# Changing a minibinder against AmpD

The target is the 1,6-anhydro-N-acetylmuramyl-L-alanine amidase AmpD from Bdelloidea.

Target sequence: MRSTGLFTIMVCLICAANFQYSMAEAVESRAAPVNTMLTGLADILRKAGLKVVEVAGWKTRGHGVMSSVKGIICHHTAGAKTGDYPSLAVVRDGRPDLKGPIAQLGLGRTGTWYVIAAGKAWHAGSTKDDSIYGNSNAIGIEAEGVGLPATDTGHKNWPEVQYQSYIKGVKALQKAYGVATARVLGHKEAAVPKGRKIDPNFSMAEFRAALNK

Starting binder: QFFSDSYIQASEEQLIDAFNFIKKLVKKGDSPENRANINDQYRAFLKAVDPKTASPQLKRYYREVKEIERRYRQ

All structures and binding effects here are predictions rather than measurements, and they may be mistaken.

## Design 1

With D5A, F21Q and A36D, the binder falls far behind the starting design in the prediction. Originally, Asp5 touches target Ile198, Phe21 covers target Ser126, Val192 and Pro193, and Ala36 meets target Trp122. No reliable complex emerges, perhaps because two nonpolar contacts turn polar.

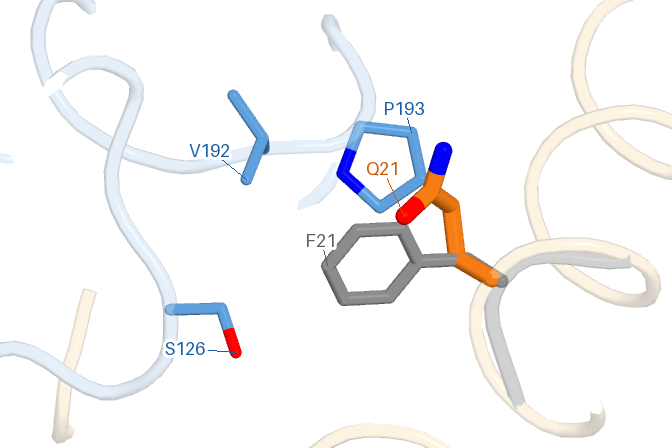
F21Q overlaid on the earlier pose, with the old side chain gray, the new one orange, and target Ser126, Val192 and Pro193 blue. These views use one predicted model apiece and draw its polar contacts as dashes; the description keeps to bonds found in a majority of the models.

## Design 2

S4M, Y7I and F21Y make predicted affinity fall sharply. Methionine cannot keep Ser4's side-chain hydrogen bond to target Asp199, and isoleucine removes the ring lying against target Gly195 and Arg196. Either could matter, but the model cannot place this binder with confidence.

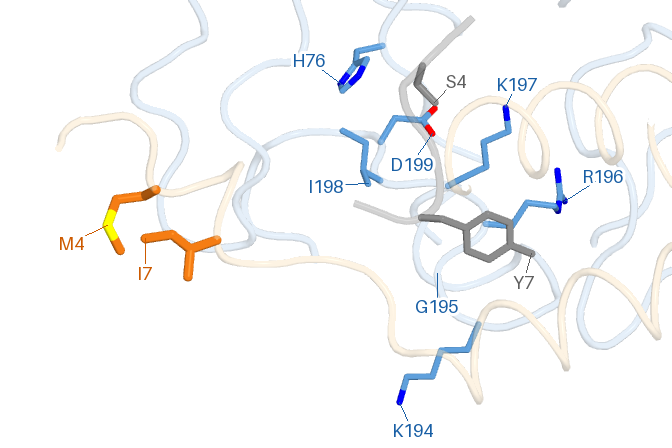
Y7I and S4M on the earlier pose, near target Gly195, Arg196 and Asp199.

## Design 3

The predicted effect of F3Y, F21E and Q41L is negative. The binder shifts, and Tyr3 leaves the target's Val90 and Ile102 for its Asp97 and Leu98, possibly because the hydroxyl suits that greasy patch poorly. Glu21 gains a hydrogen bond to target Ser126, while Leu41 loses one to the backbone of target Val192.

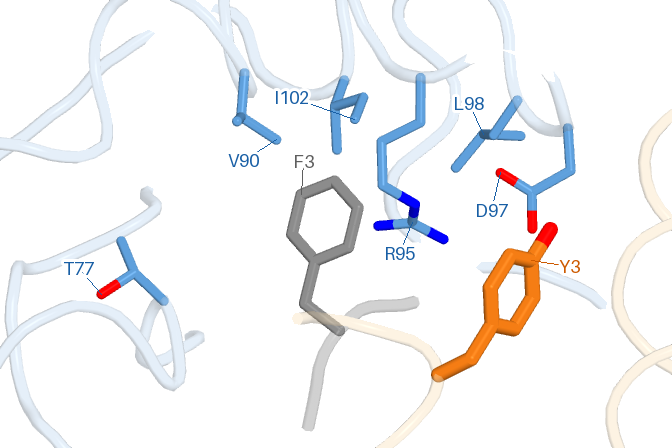
F3Y among target Val90, Asp97, Leu98 and Ile102.

## Design 4

Combining F3Y, S4Y and N37S is expected to give a much weaker binder. The N-terminal loop gains bulk where Ser4 bonded to target Asp199, and helix 2 gets a shorter side chain opposite target Gly125. Crowding is plausible, though there is no dependable pose to check.

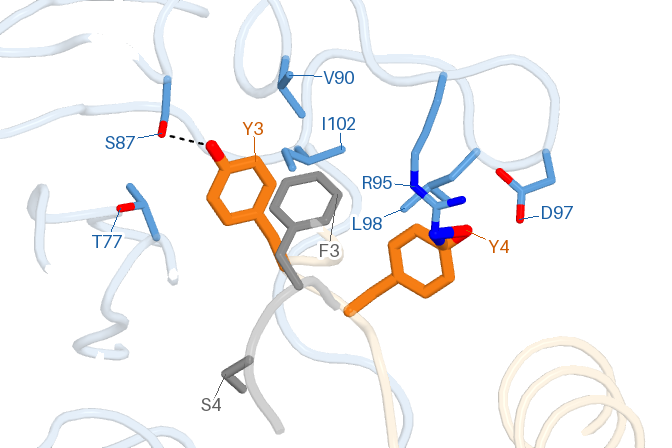
F3Y and S4Y with target Thr77, Val90, Arg95 and Ile102.

## Design 5

F2G, D5E and R43E are predicted to be damaging. Glycine gives up Phe2's packing against target Leu98, Trp122 and Gly125, while Glu5 still reaches target Ile198. Arg43's salt bridge to target Asp97 becomes a pairing of negative charges, a likely cost.

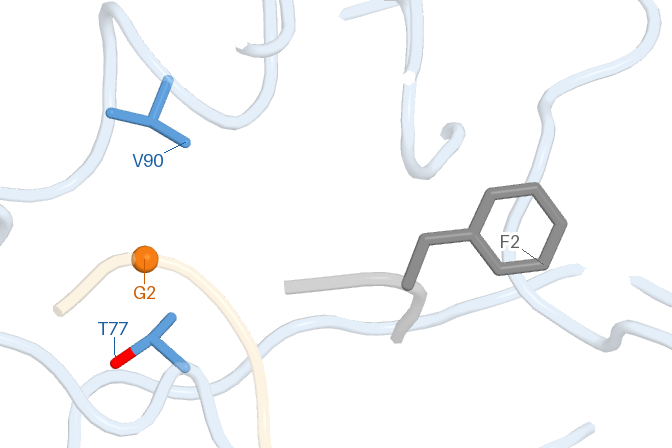
F2G near target Thr77 and Val90, with the old binder overlaid on the new pose.

## Design 6

Predicted affinity drops steeply with D5I and D40Y, and the binding geometry is unresolved. Asp40, on helix 2, had formed salt bridges with target Arg196 and Lys197. A neutral ring cannot replace them, which may explain part of the drop.

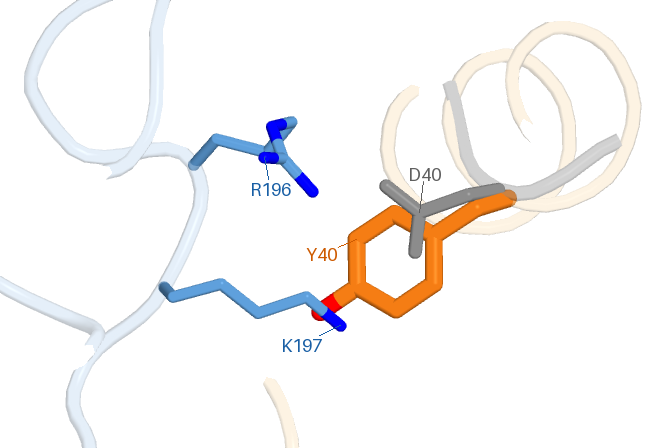
D40Y on the earlier pose, beside target Arg196 and Lys197.

## Design 7

D5W and Q14F come out far behind in the prediction, without a trustworthy pose. Gln14 only grazed target Lys194 and Gly195, so it had little to lose. Fitting tryptophan into Asp5's place against target Ile198 may be the harder problem.

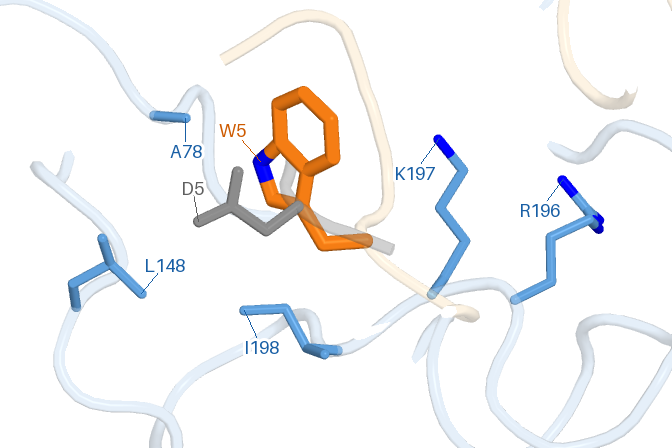
D5W on the earlier pose, near target Ala78, Leu148 and Ile198.

## Design 8

For F2W, D5Y and N37L, the predicted effect is strongly negative. Two loop residues that already touch the target grow larger, and Asn37, against target Gly125, loses its polar amide. The loop may no longer fit, but the modelled complex is too uncertain to tell.

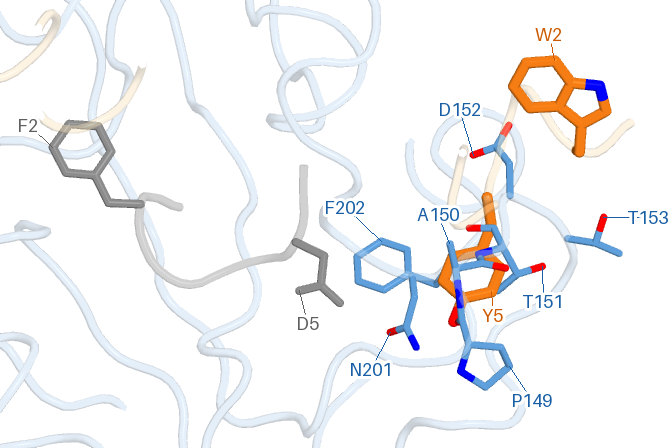
F2W and D5Y on the earlier pose, with target Pro149, Ala150, Asn201 and Phe202.

## Design 9

F2Q, F3L and A36V raise predicted affinity greatly. Gln2 merely brushes target Arg95, Leu3 retains target Val90 and Ile102, and Val36 stays against target Trp122. New backbone hydrogen bonds join Ser4 to target Lys197 and Tyr7 to target Arg196, although binder Gln1 and Asp40 lose their links to that lysine.

Smaller side chains may let the loop settle better, but no single change can be credited. All three carry forward as the best design so far.

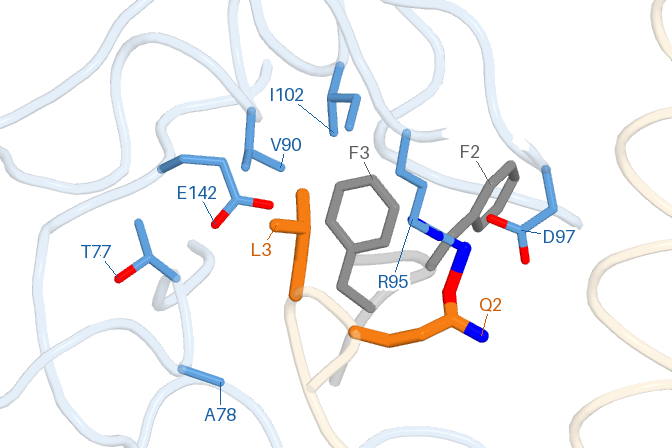
F2Q and F3L near target Val90, Arg95 and Ile102, with the old binder overlaid on the new pose.

## Design 10

Adding Q2Y and Q14W to design 9 is predicted to be very damaging. Both glutamines made only glancing contact, yet the aromatic replacements leave no convincing complex. A lightly used position does not necessarily have room for a ring.

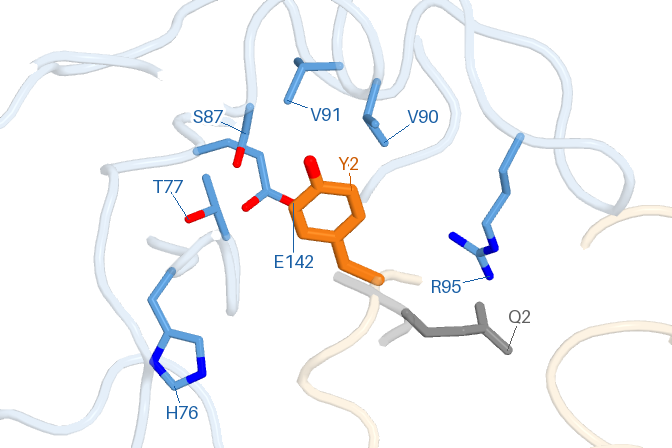
Q2Y with target His76, Thr77, Val90 and Arg95.

## Design 11

A weaker binder is expected from Q2D and A18I. Asp2 finds no lasting partner, and Ile18, like the alanine before it, hardly reaches target Pro193. The cost may be indirect: Ser4 loses its bonds to target Lys197 and Asp199, even as binder Asp40 regains a salt bridge.

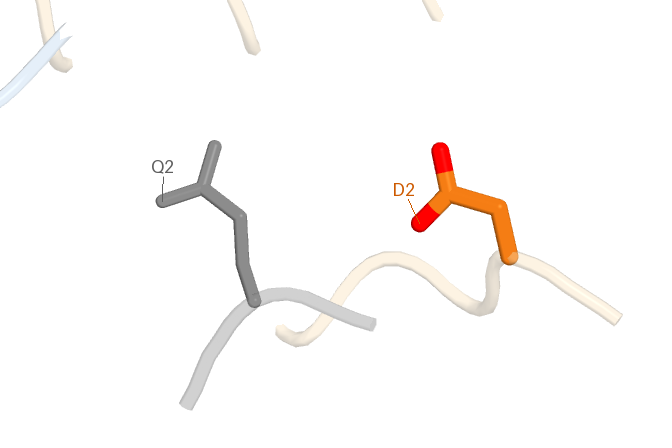
Q2D with the old binder overlaid on the new pose and no target residue close enough to draw.

## Design 12

Q2W and Y7E land far behind design 9 in the prediction. Position 2 receives a large ring, while position 7 loses the one resting on target Gly195 and Arg196. Either might unseat the loop, but no reliable structure separates them.

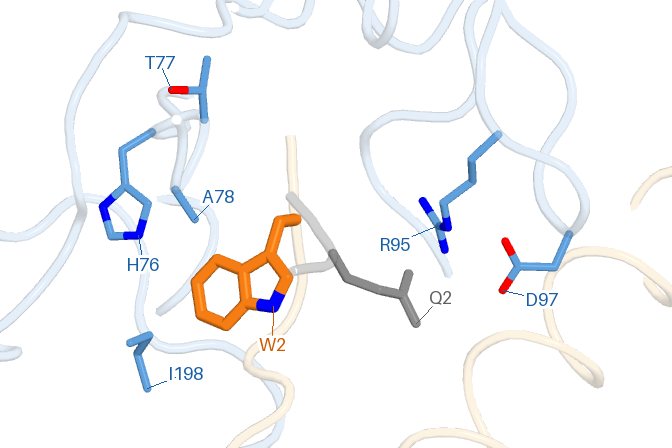
Q2W on the earlier pose, near target Thr77, Arg95 and Asp97.

## Design 13

F21H and A44D are predicted to be advantageous. His21 preserves the ring packing against target Ser126, Val192 and Pro193 and adds a hydrogen bond to the serine. Ala44 had no steady partner, whereas Asp44 forms a salt bridge with target Arg196. Both plausibly help, and both join the best design so far.

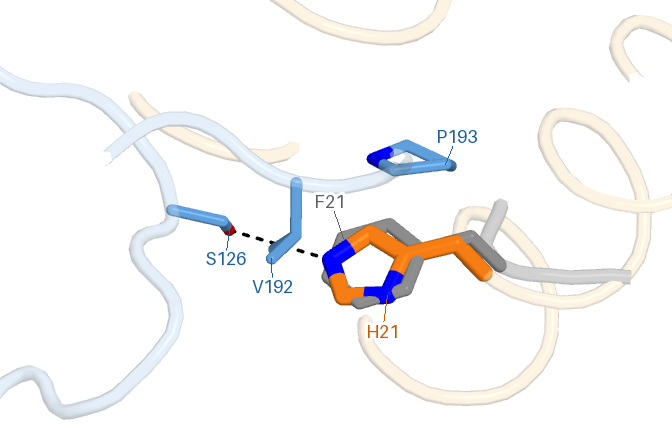
F21H against target Ser126, Val192 and Pro193.

## Design 14

V36I and R43K are predicted to be tolerated, finishing about level with design 13. Ile36 reaches target Leu98 as well as Trp122. Lys43 keeps the salt bridge to target Asp97 but lacks arginine's packing and backbone hydrogen bond there. These effects may cancel, and neither change is kept.

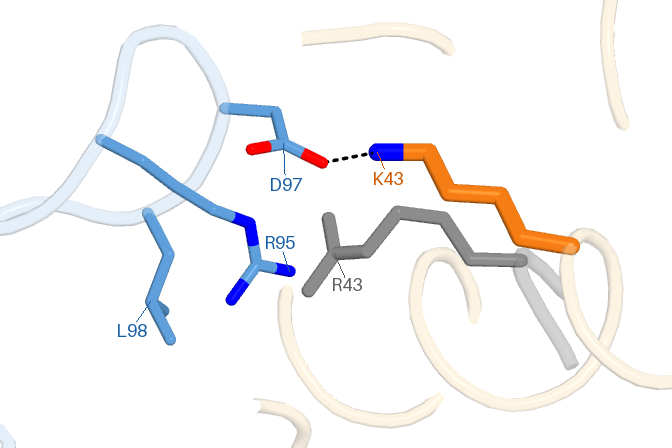
R43K beside target Arg95, Asp97 and Leu98.

## Design 15

With L3M, E33G and Q41V, predicted affinity falls. The binder shifts, and Met3 loses leucine's contact with target Thr77. Gly33 gives up a salt bridge to target Lys120 and a hydrogen bond to target Ser136, while Val41 cannot bond to target Val192. Any of these losses could contribute.

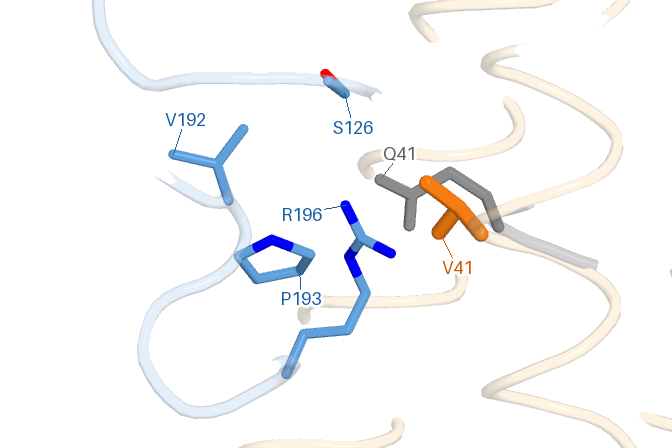
Q41V near target Ser126, Val192, Pro193 and Arg196.

## Design 16

D5N and Q14R have a large negative predicted effect. Their own contacts do not explain it: Asn5 still touches target Ile198, and Arg14 only skims target Lys194 and Gly195. Binder Ser4 loses hydrogen bonds, however, and a more positive binder may suit this lysine- and arginine-rich target loop poorly.

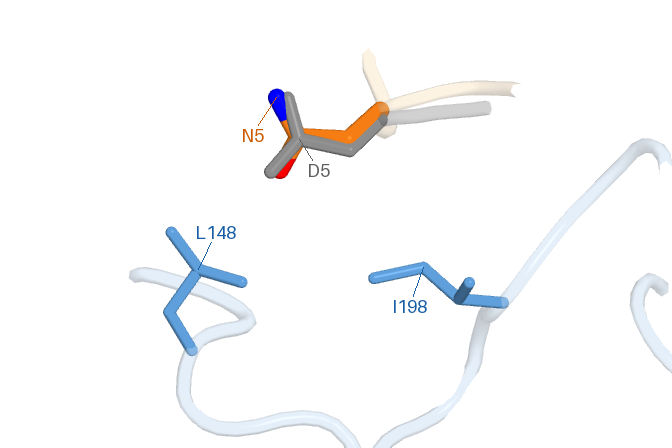
D5N beside target Leu148 and Ile198.

## Design 17

P32E and Q41S come out ahead of design 13 in the prediction. Glu32 lies against target Trp122, where proline made no steady contact, while Ser41 surrenders the hydrogen bond to target Val192.

The binder's loop also trades partners. Ser4 releases target Lys197 and Asp199, while Gln1, Gln2 and Leu3 gain target Asp97, Gly79 and Val91, respectively. The benefit may therefore be partly indirect. Both changes are kept.

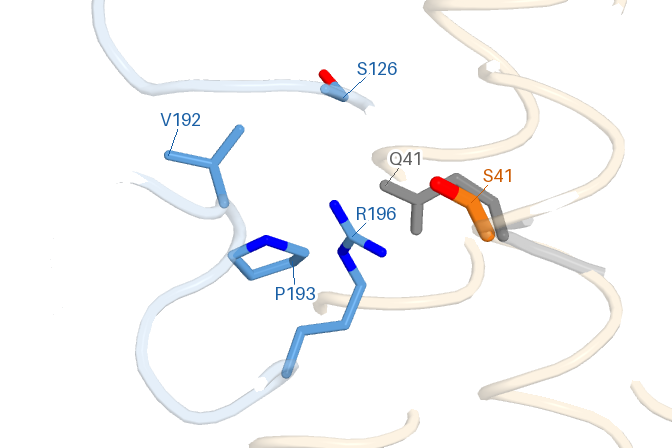
Q41S near target Ser126, Val192, Pro193 and Arg196.

## What this target wants

Design 17 is the best overall and is expected to be a much stronger binder than the start. It carries F2Q, F3L, F21H, P32E, A36V, Q41S and A44D, and its interface is modelled with confidence.

Final sequence: QQLSDSYIQASEEQLIDAFNHIKKLVKKGDSEENRVNINDSYRDFLKAVDPKTASPQLKRYYREVKEIERRYRQ

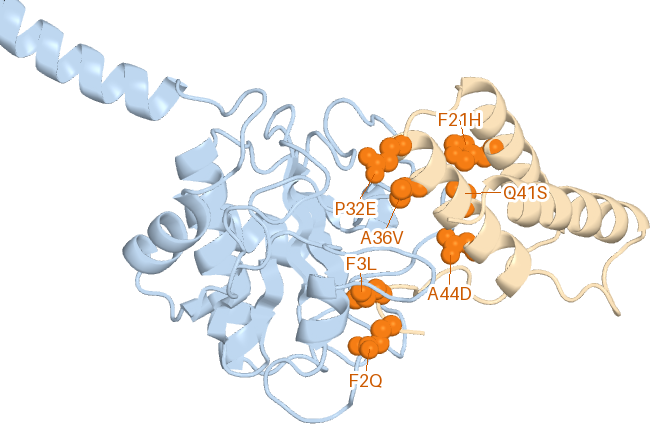
The final complex, with the target pale blue, the binder pale orange and the changed side chains as orange spheres.

Because changes always came in groups, preferences at single positions are inferences. In the binder's N-terminal loop, the predictions favor glutamine at position 2 and leucine at 3, the latter against target Val90, Val91 and Ile102. They also favor keeping Asp5 by target His76 and Ile198, and Tyr7 along target Gly195 and Arg196.

On the helices, they favor a ring that can hydrogen bond, His21, beside target Ser126, and valine or isoleucine at 36 against target Trp122, which binder Glu32 also touches. Complementary charges surround these contacts: Glu33 pairs with target Lys120, Asp40 and Asp44 with target Arg196 and Lys197, and arginine or lysine at 43 with target Asp97.

The predictions disfavor designs that put tryptophan or tyrosine at positions 2 to 5, replace Asp5 or Tyr7, or remove the helix's charge pairs. At position 41, they lean toward a small polar serine and away from leucine or valine.